User: Which surface does this 90-residue minibinder cover? The target is the diiron-binding domain of a Thermotoga rubrerythrin-like protein.

Target: MSMFSAKELLNIAVRVEKEGEEFYRKIAERFTQPDIKEFFSYMSRQEAEHARTFEKIGEEVGAKEETYLDMEDTEEYLKSFVEGKFFPSPEVMERYLKEKSVEEAIDFSISVEKETIIFYYEILELLKNEKARSLVKGIIEQEKQHVVKLLRIKGMIT

Starting binder: NNFTEEFGKLVEEKLEELREEYKEEGFDLNEAELNMYVDVYELVDRAIEVFKDDLDDLEEAVRVLVIIYAESDEEIKELMKKVEELKKEQ

The two are predicted to dock like this:
């Protein structure tokens, strides 16, 4: 596992976003307060849109993009995205949510959002297609706003 | 009444209005992109009309709207104060 193409990293981004969609949907289902439920339902739909956008980018980039990321020169945290270990399994996630407060779920969400921002900047470094770059930049800005919104709701429930 | 149904309709209607406006200008925006253009003051004015008969539901709706759509803490304070003042007038 030493080299990844931009297309391979985009496929990983699609997976990360789909797992995020499910994670936020489960938070929305776990808690009964209407404002918490609606907020995390919103977050879930945002992640679903991002997954579709990454799929579209991956189709446009194609196999011809020859730029590669060397994982031996990459920080250890990127390996969690590549190896699929960043999000817990569905069974572990359900146990996690049963044992955690809303505030703890929010704190985990903030950590996840920050890590995905770093990963998406790595994808951006590899992309040459200007339309694809513009779409990834837009997603990065939306993920930054997700951190702001998570901090807002944390402040309102405490 | 059904908070989730009314809140969802409120937001969906605004997003569809924005989608049509941008489509006429040549942009086919997805929901994540459209949400960046929502005016929180406009949505709160609509929420006041939708939830006029249940001011606790109004307060919950506005709380979610400002979390998602406000651009600053000052906008949040202003809009939450507006709801508080409406509740005092009832």
């Amino acid at each position: 596992m030493s080299m990844f193409s931009a297309k391979e990293l985009l496929n990983i981004a699609v997976r990360v976003e789909k797992e995020g969609e499910e994670f936020y949907r489960k938070i929305a289902e776990r808690f009964t307060q209407p404002d918490i439920k609606e907020f995390f339902s919103y977050m879930s739909r945002q992640e679903a849109e991002h997954a579709r956008t990454f799929e579209k980018i991956g189709e446009e980039v194609g196999a011809k993009e020859e730029t590669y990321l060397d994982m031996e020169d990459t920080e250890e945290y990127l390996k969690s995205f590549v190896e699929g270990k960043f999000f817990p399994s569905p069974e572990v996630m359900e146990r996690y949510l049963k044992e955690k407060s809303v505030e703890e779920a929010i704190d985990f969400s903030i950590s996840v959002e920050k890590e995905t921002i770093i990963f998406y900047y790595e994808i951006l470094e590899l992309l040459k297609n200007e339309k694809a770059r513009s779409l990834v930049k837009g997603i990065i800005e939306q993920e930054k706003q997700h951190v702001v919104k998570l901090l807002r709701i944390k402040g309102m429930i405490t | 009444n059904n908070f989730t149904e009314e809140f969802g309709k409120l937001v969906e209607e605004k997003l569809e209005e924005l989608r049509e406006e941008y489509k006429e200008e040549g942009f086919d925006l997805n929901e994540a992109e459209l949400n960046m253009y929502v005016d929180v003051y406009e949505l709160v004015d609509r929420a006041i009309e939708v939830f006029k008969d249940d001011l606790d539901d109004l307060e919950e709706a506005v709380r979610v709207l400002v979390i998602i759509y406000a651009e600053s803490d000052e906008e949040i304070k202003e809009l939450m104060k507006k709801v508080e003042e409406l509740k005092k007038e009832q």

Reply: It covers a helical face where the target's F39, Y42, I153 and M156 lie among charged residues, including D35, E38, R45, E49 and R152. All structures and binding changes here are computed, and none is confirmed by measurement. Each round alters the parent, the best binder so far.

User: What does V to W at position 66 do to affinity?

Reply: It lowers predicted affinity sharply. The binder's V66 only grazes target R152 and M156, and the variant has no reliable pose. The bulky ring may not fit.

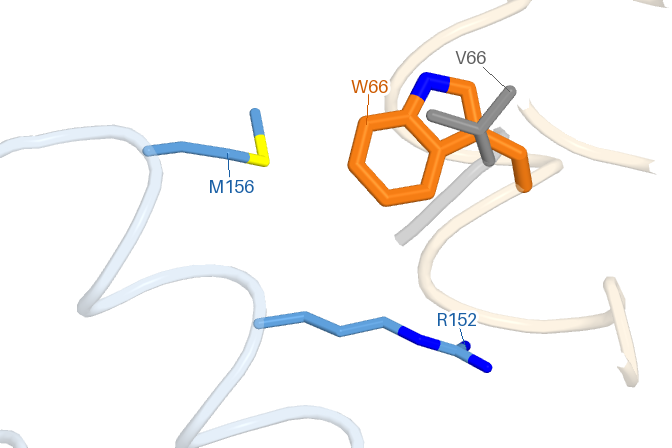
V to W at position 66 near target R152 and M156, with the old side chain gray, the new orange and target residues blue. The close-ups each come from a single predicted structure, whose polar contacts are dashed; the text follows the consensus of the predictions, so the two can differ.

User: Would R to Q at position 63 hurt the binder's grip?

Reply: Yes, modelled binding weakens greatly, with no dependable placement. The binder's R63 forms a salt bridge with target D35 and rests against M156. Neutral glutamine cannot supply that charge pairing, which probably matters.

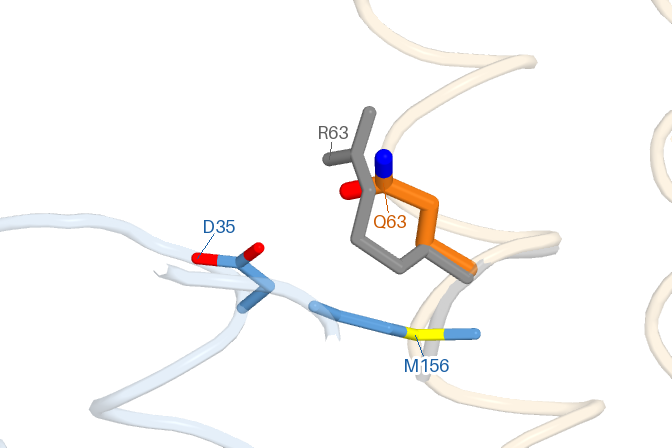
R to Q at position 63, overlaid on the parent's pose, with target D35 and M156.

User: Before I order N to M at position 35 with R to Q at 63, do they hurt binding?

Reply: Yes, predicted binding suffers badly and the pose is uncertain. Methionine cannot replace the hydrogen bond from binder N35 to target Q46, but Q63 is already damaging alone, so M35's effect is unknown.

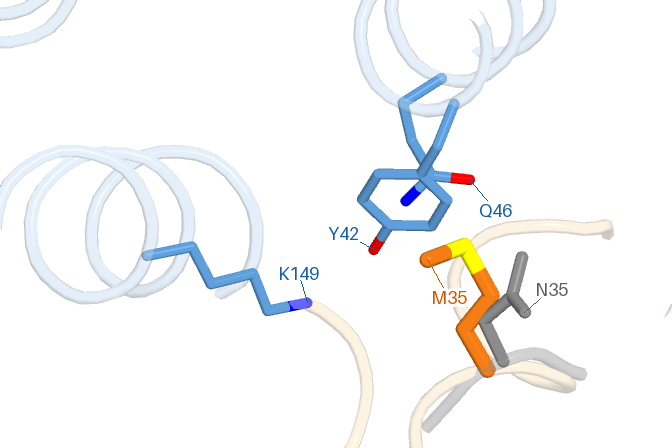
N to M at position 35, overlaid on the parent's pose, with target Y42, Q46 and K149.

User: Is the interaction reinforced by F to V at position 7, A to F at 32 and A to G at 70?

Reply: No, it is likely much undermined, and no convincing complex emerges. Binder F7 lies against target E38, A32 skims the area around H50, and A70's backbone hydrogen-bonds to R152. Lost packing, crowding or a looser loop could each contribute.

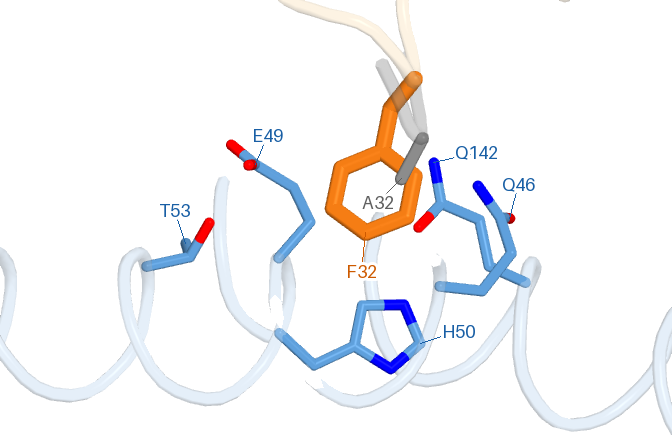
A to F at position 32, with target Q46, E49, H50, T53 and Q142.

User: True or false: S to T at position 72 strengthens binding.

Reply: False; predicted binding is essentially unchanged. Both small hydroxyl side chains merely brush target R152 from a binder loop. The starting design remains the parent.

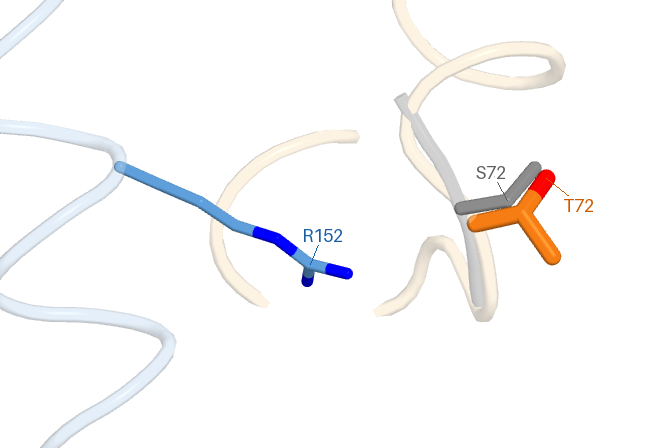
S to T at position 72, with target R152.

User: Is the variant with T to K at position 4 predicted to bind more strongly?

Reply: No, it appears comparable, so the parent stays. Binder T4 hydrogen-bonds to target E38, which lysine hardly reaches despite its opposite charge. Binder E31 also loses its backbone bond to target E49. Both bonds seem dispensable.

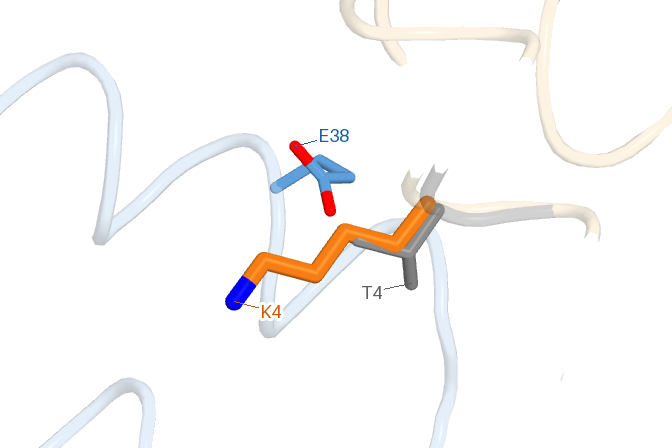
T to K at position 4, with target E38.

User: What do E to Y at position 31, E to K at 33 and A to D at 70 do to affinity?

Reply: They lower predicted affinity steeply, leaving the placement unresolved. Tyrosine cannot keep binder E31's salt bridge to target R45. However, E33 near target L135 and Q142 also reverses charge, and A70 beside R152 gains one, so the cause is unclear.

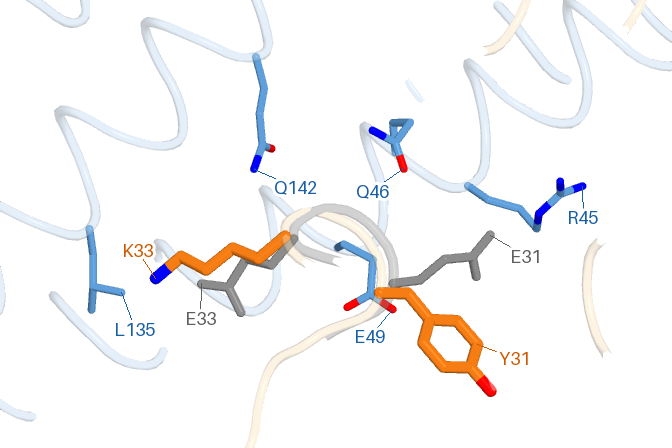
E to Y at position 31 and E to K at 33, overlaid on the parent's pose, with target R45, Q46, E49, L135 and Q142.

User: Would E to M at position 33 alone hurt the grip?

Reply: Yes, modelled binding is far weaker, without a trustworthy pose. Binder E33 has only glancing contact with target L135 and Q142, so the contacts don't explain this.

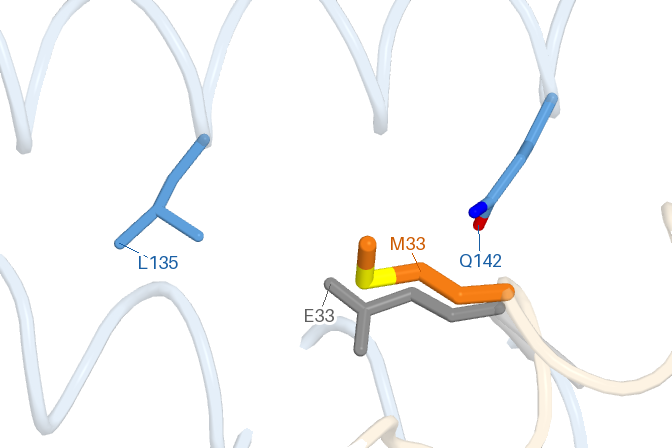
E to M at position 33, overlaid on the parent's pose, with target L135 and Q142.

User: Before I order E to H at position 31 with I to V at 68, do they hurt?

Reply: Yes, predicted binding suffers heavily, and docking is uncertain. Histidine removes the charge facing target R45, while valine shortens a side chain nestled against target F39 and Y42. Either could be responsible.

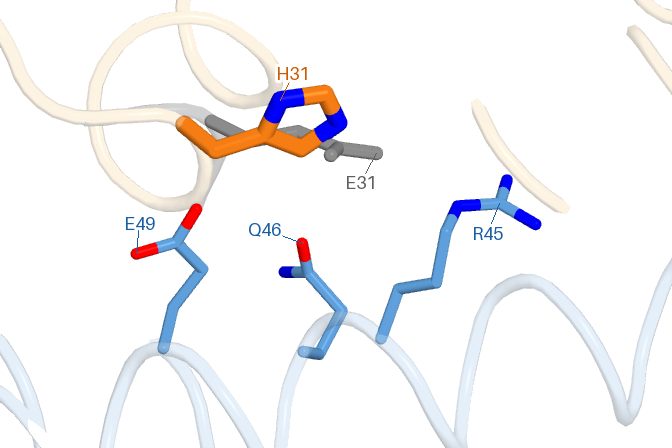
E to H at position 31, overlaid on the parent's pose, with target R45, Q46 and E49.

User: Is the interaction reinforced by E to Q at position 31, V to R at 64 and I to E at 68?

Reply: No, it is likely severely undermined, with no credible pose. Binder V64 packs against target D35 and E38, and I68 against aromatic rings. Burying charges there is plausibly costly, though the acid facing target R45 goes too.

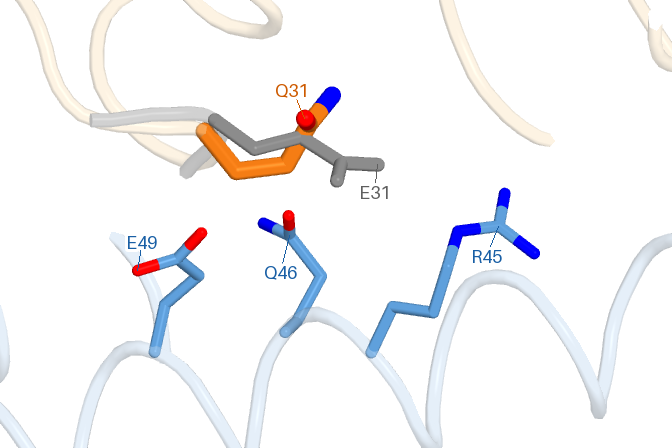
E to Q at position 31, overlaid on the parent's pose, with target R45, Q46 and E49.

User: True or false: F to Y at position 7 with L to M at 65 strengthens binding.

Reply: True, predicted binding improves greatly, and this becomes the parent. Binder Y7 leans on target E38 as F7 does, and neither residue at 65 makes lasting target contact. The hydroxyl may suit the polar surroundings, or methionine may settle the binder's fold, but the contacts don't reveal why.

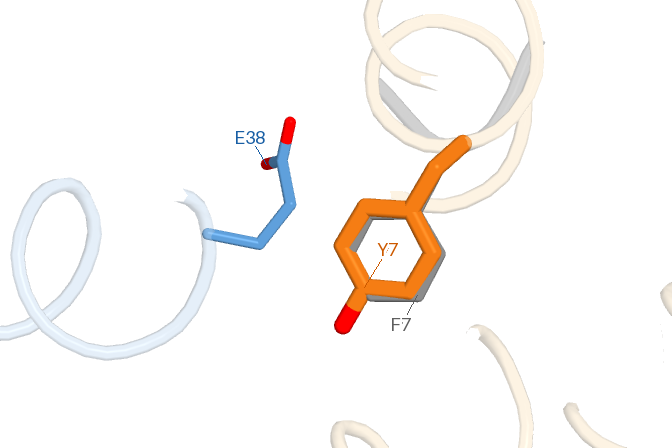
F to Y at position 7, with target E38.

User: Are Y to W at position 7 and S to L at 72 predicted to bind more strongly?

Reply: No, the variant appears far weaker and has no clear placement. Both enlarge side chains, one against target E38 and one near R152, so crowding at either is possible.

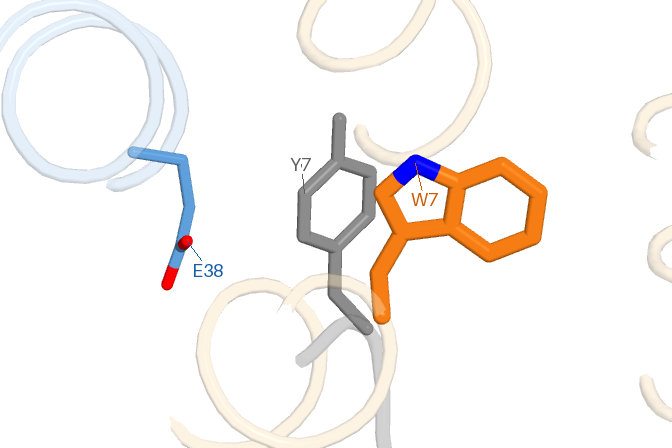
Y to W at position 7, overlaid on the parent's pose, with target E38.

User: What do E to W at position 31 and A to Q at 32 do to affinity?

Reply: They lower predicted affinity. Binder W31 spreads over target Y42, R45, Q46 and E49, and Q32 adds hydrogen bonds to H50 and Q142. Yet the R45 salt bridge disappears, as do binder T4's bond to target E38 and binder N35's packing against target Y42. The new contacts apparently don't compensate.

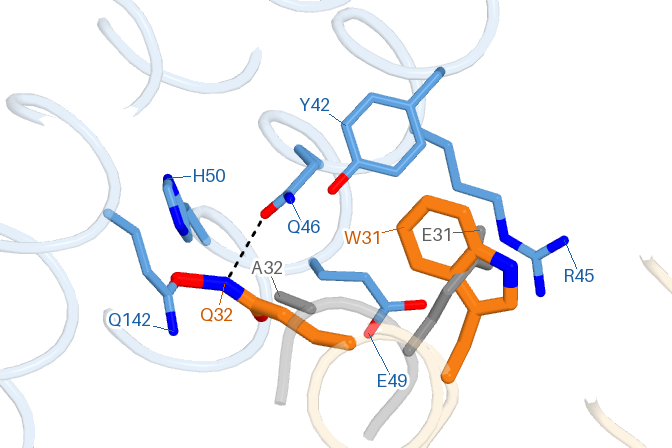
E to W at position 31 and A to Q at 32, with target Y42, R45, Q46, E49, H50 and Q142.

User: Would E to Q at position 60 hurt the grip?

Reply: No, it improves modelled binding and joins the parent. Either side chain rests on target P34, and removing the negative charge probably eases repulsion from neighboring D35. The gain comes despite binder E31 losing its packing against target R45.

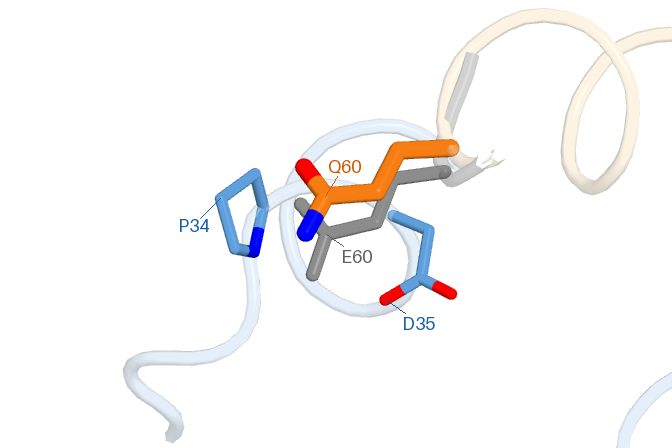
E to Q at position 60, with target P34 and D35.

User: Before I order T to S at position 4, G to N at 8 and Q to H at 60, do they hurt?

Reply: No, they are predicted to help, and all carry forward. Binder S4 and N8 hydrogen-bond to target E38, where the parent's T4 makes scant contact and G8 nothing steady. Binder H60 stays on target P34 and adds packing and a hydrogen bond with D35. Donors plausibly suit these acids, though no single change can take the credit.

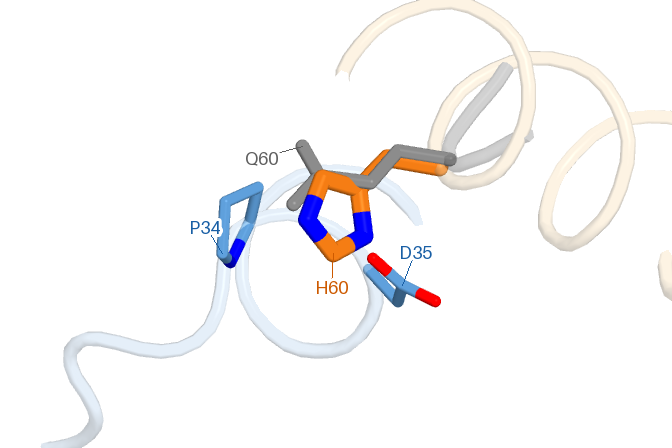
Q to H at position 60, with target P34 and D35.

User: Is the interaction reinforced by N to D at position 8?

Reply: No, it is likely left as is, and the parent keeps N8. Aspartate trades the hydrogen bond to target E38 for a nearby like charge, while binder E31 regains its backbone bond to target E49. Position 8 seems tolerant.

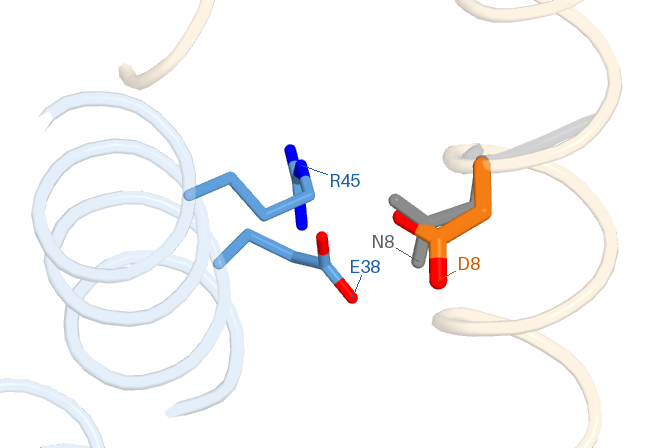
N to D at position 8, with target E38 and R45.

User: True or false: E to W at position 31 with V to K at 64 strengthens binding.

Reply: False; predicted binding gets much weaker, with no settled pose. W31 gives up the salt bridge to target R45. The earlier W31 variant keeps a pose, so lysine may be too long for V64's spot against target D35 and E38, though other residues differ too.

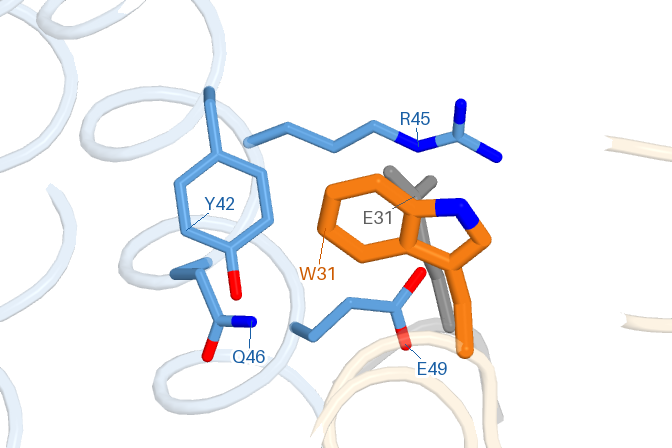
E to W at position 31, with target Y42, R45, Q46 and E49.

User: Which design comes out best, and what does this target want?

Reply: The best carries S4, Y7, N8, H60 and M65, with a confidently modelled interface and far better predicted binding than the start.

Final binder: NNFSEEYNKLVEEKLEELREEYKEEGFDLNEAELNMYVDVYELVDRAIEVFKDDLDDLEHAVRVMVIIYAESDEEIKELMKKVEELKKEQ

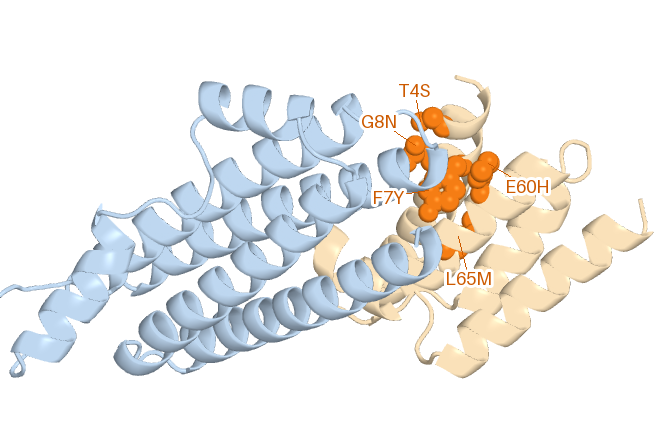
The final complex, with the target pale blue, the binder pale orange and side chains that differ from the start as orange spheres.

The predictions favor keeping nonpolar binder residues at the center: I67 against target F39, I153 and M156, I68 against F39 and Y42, and compact V64. These rest on contacts and combined changes, as none is varied alone. Around them, they favor R63 paired with target D35 and, less certainly, E31 paired with target R45.

At the target's acidic D35 and E38 edge, they favor a neutral polar residue at binder position 60, and Y7 together with M65. Positions 4, 8 and 72 tolerate some substitution. They argue against tryptophan at 66, methionine at 33, glutamine at 63 and, from combined changes only, charged side chains at 64 or 68.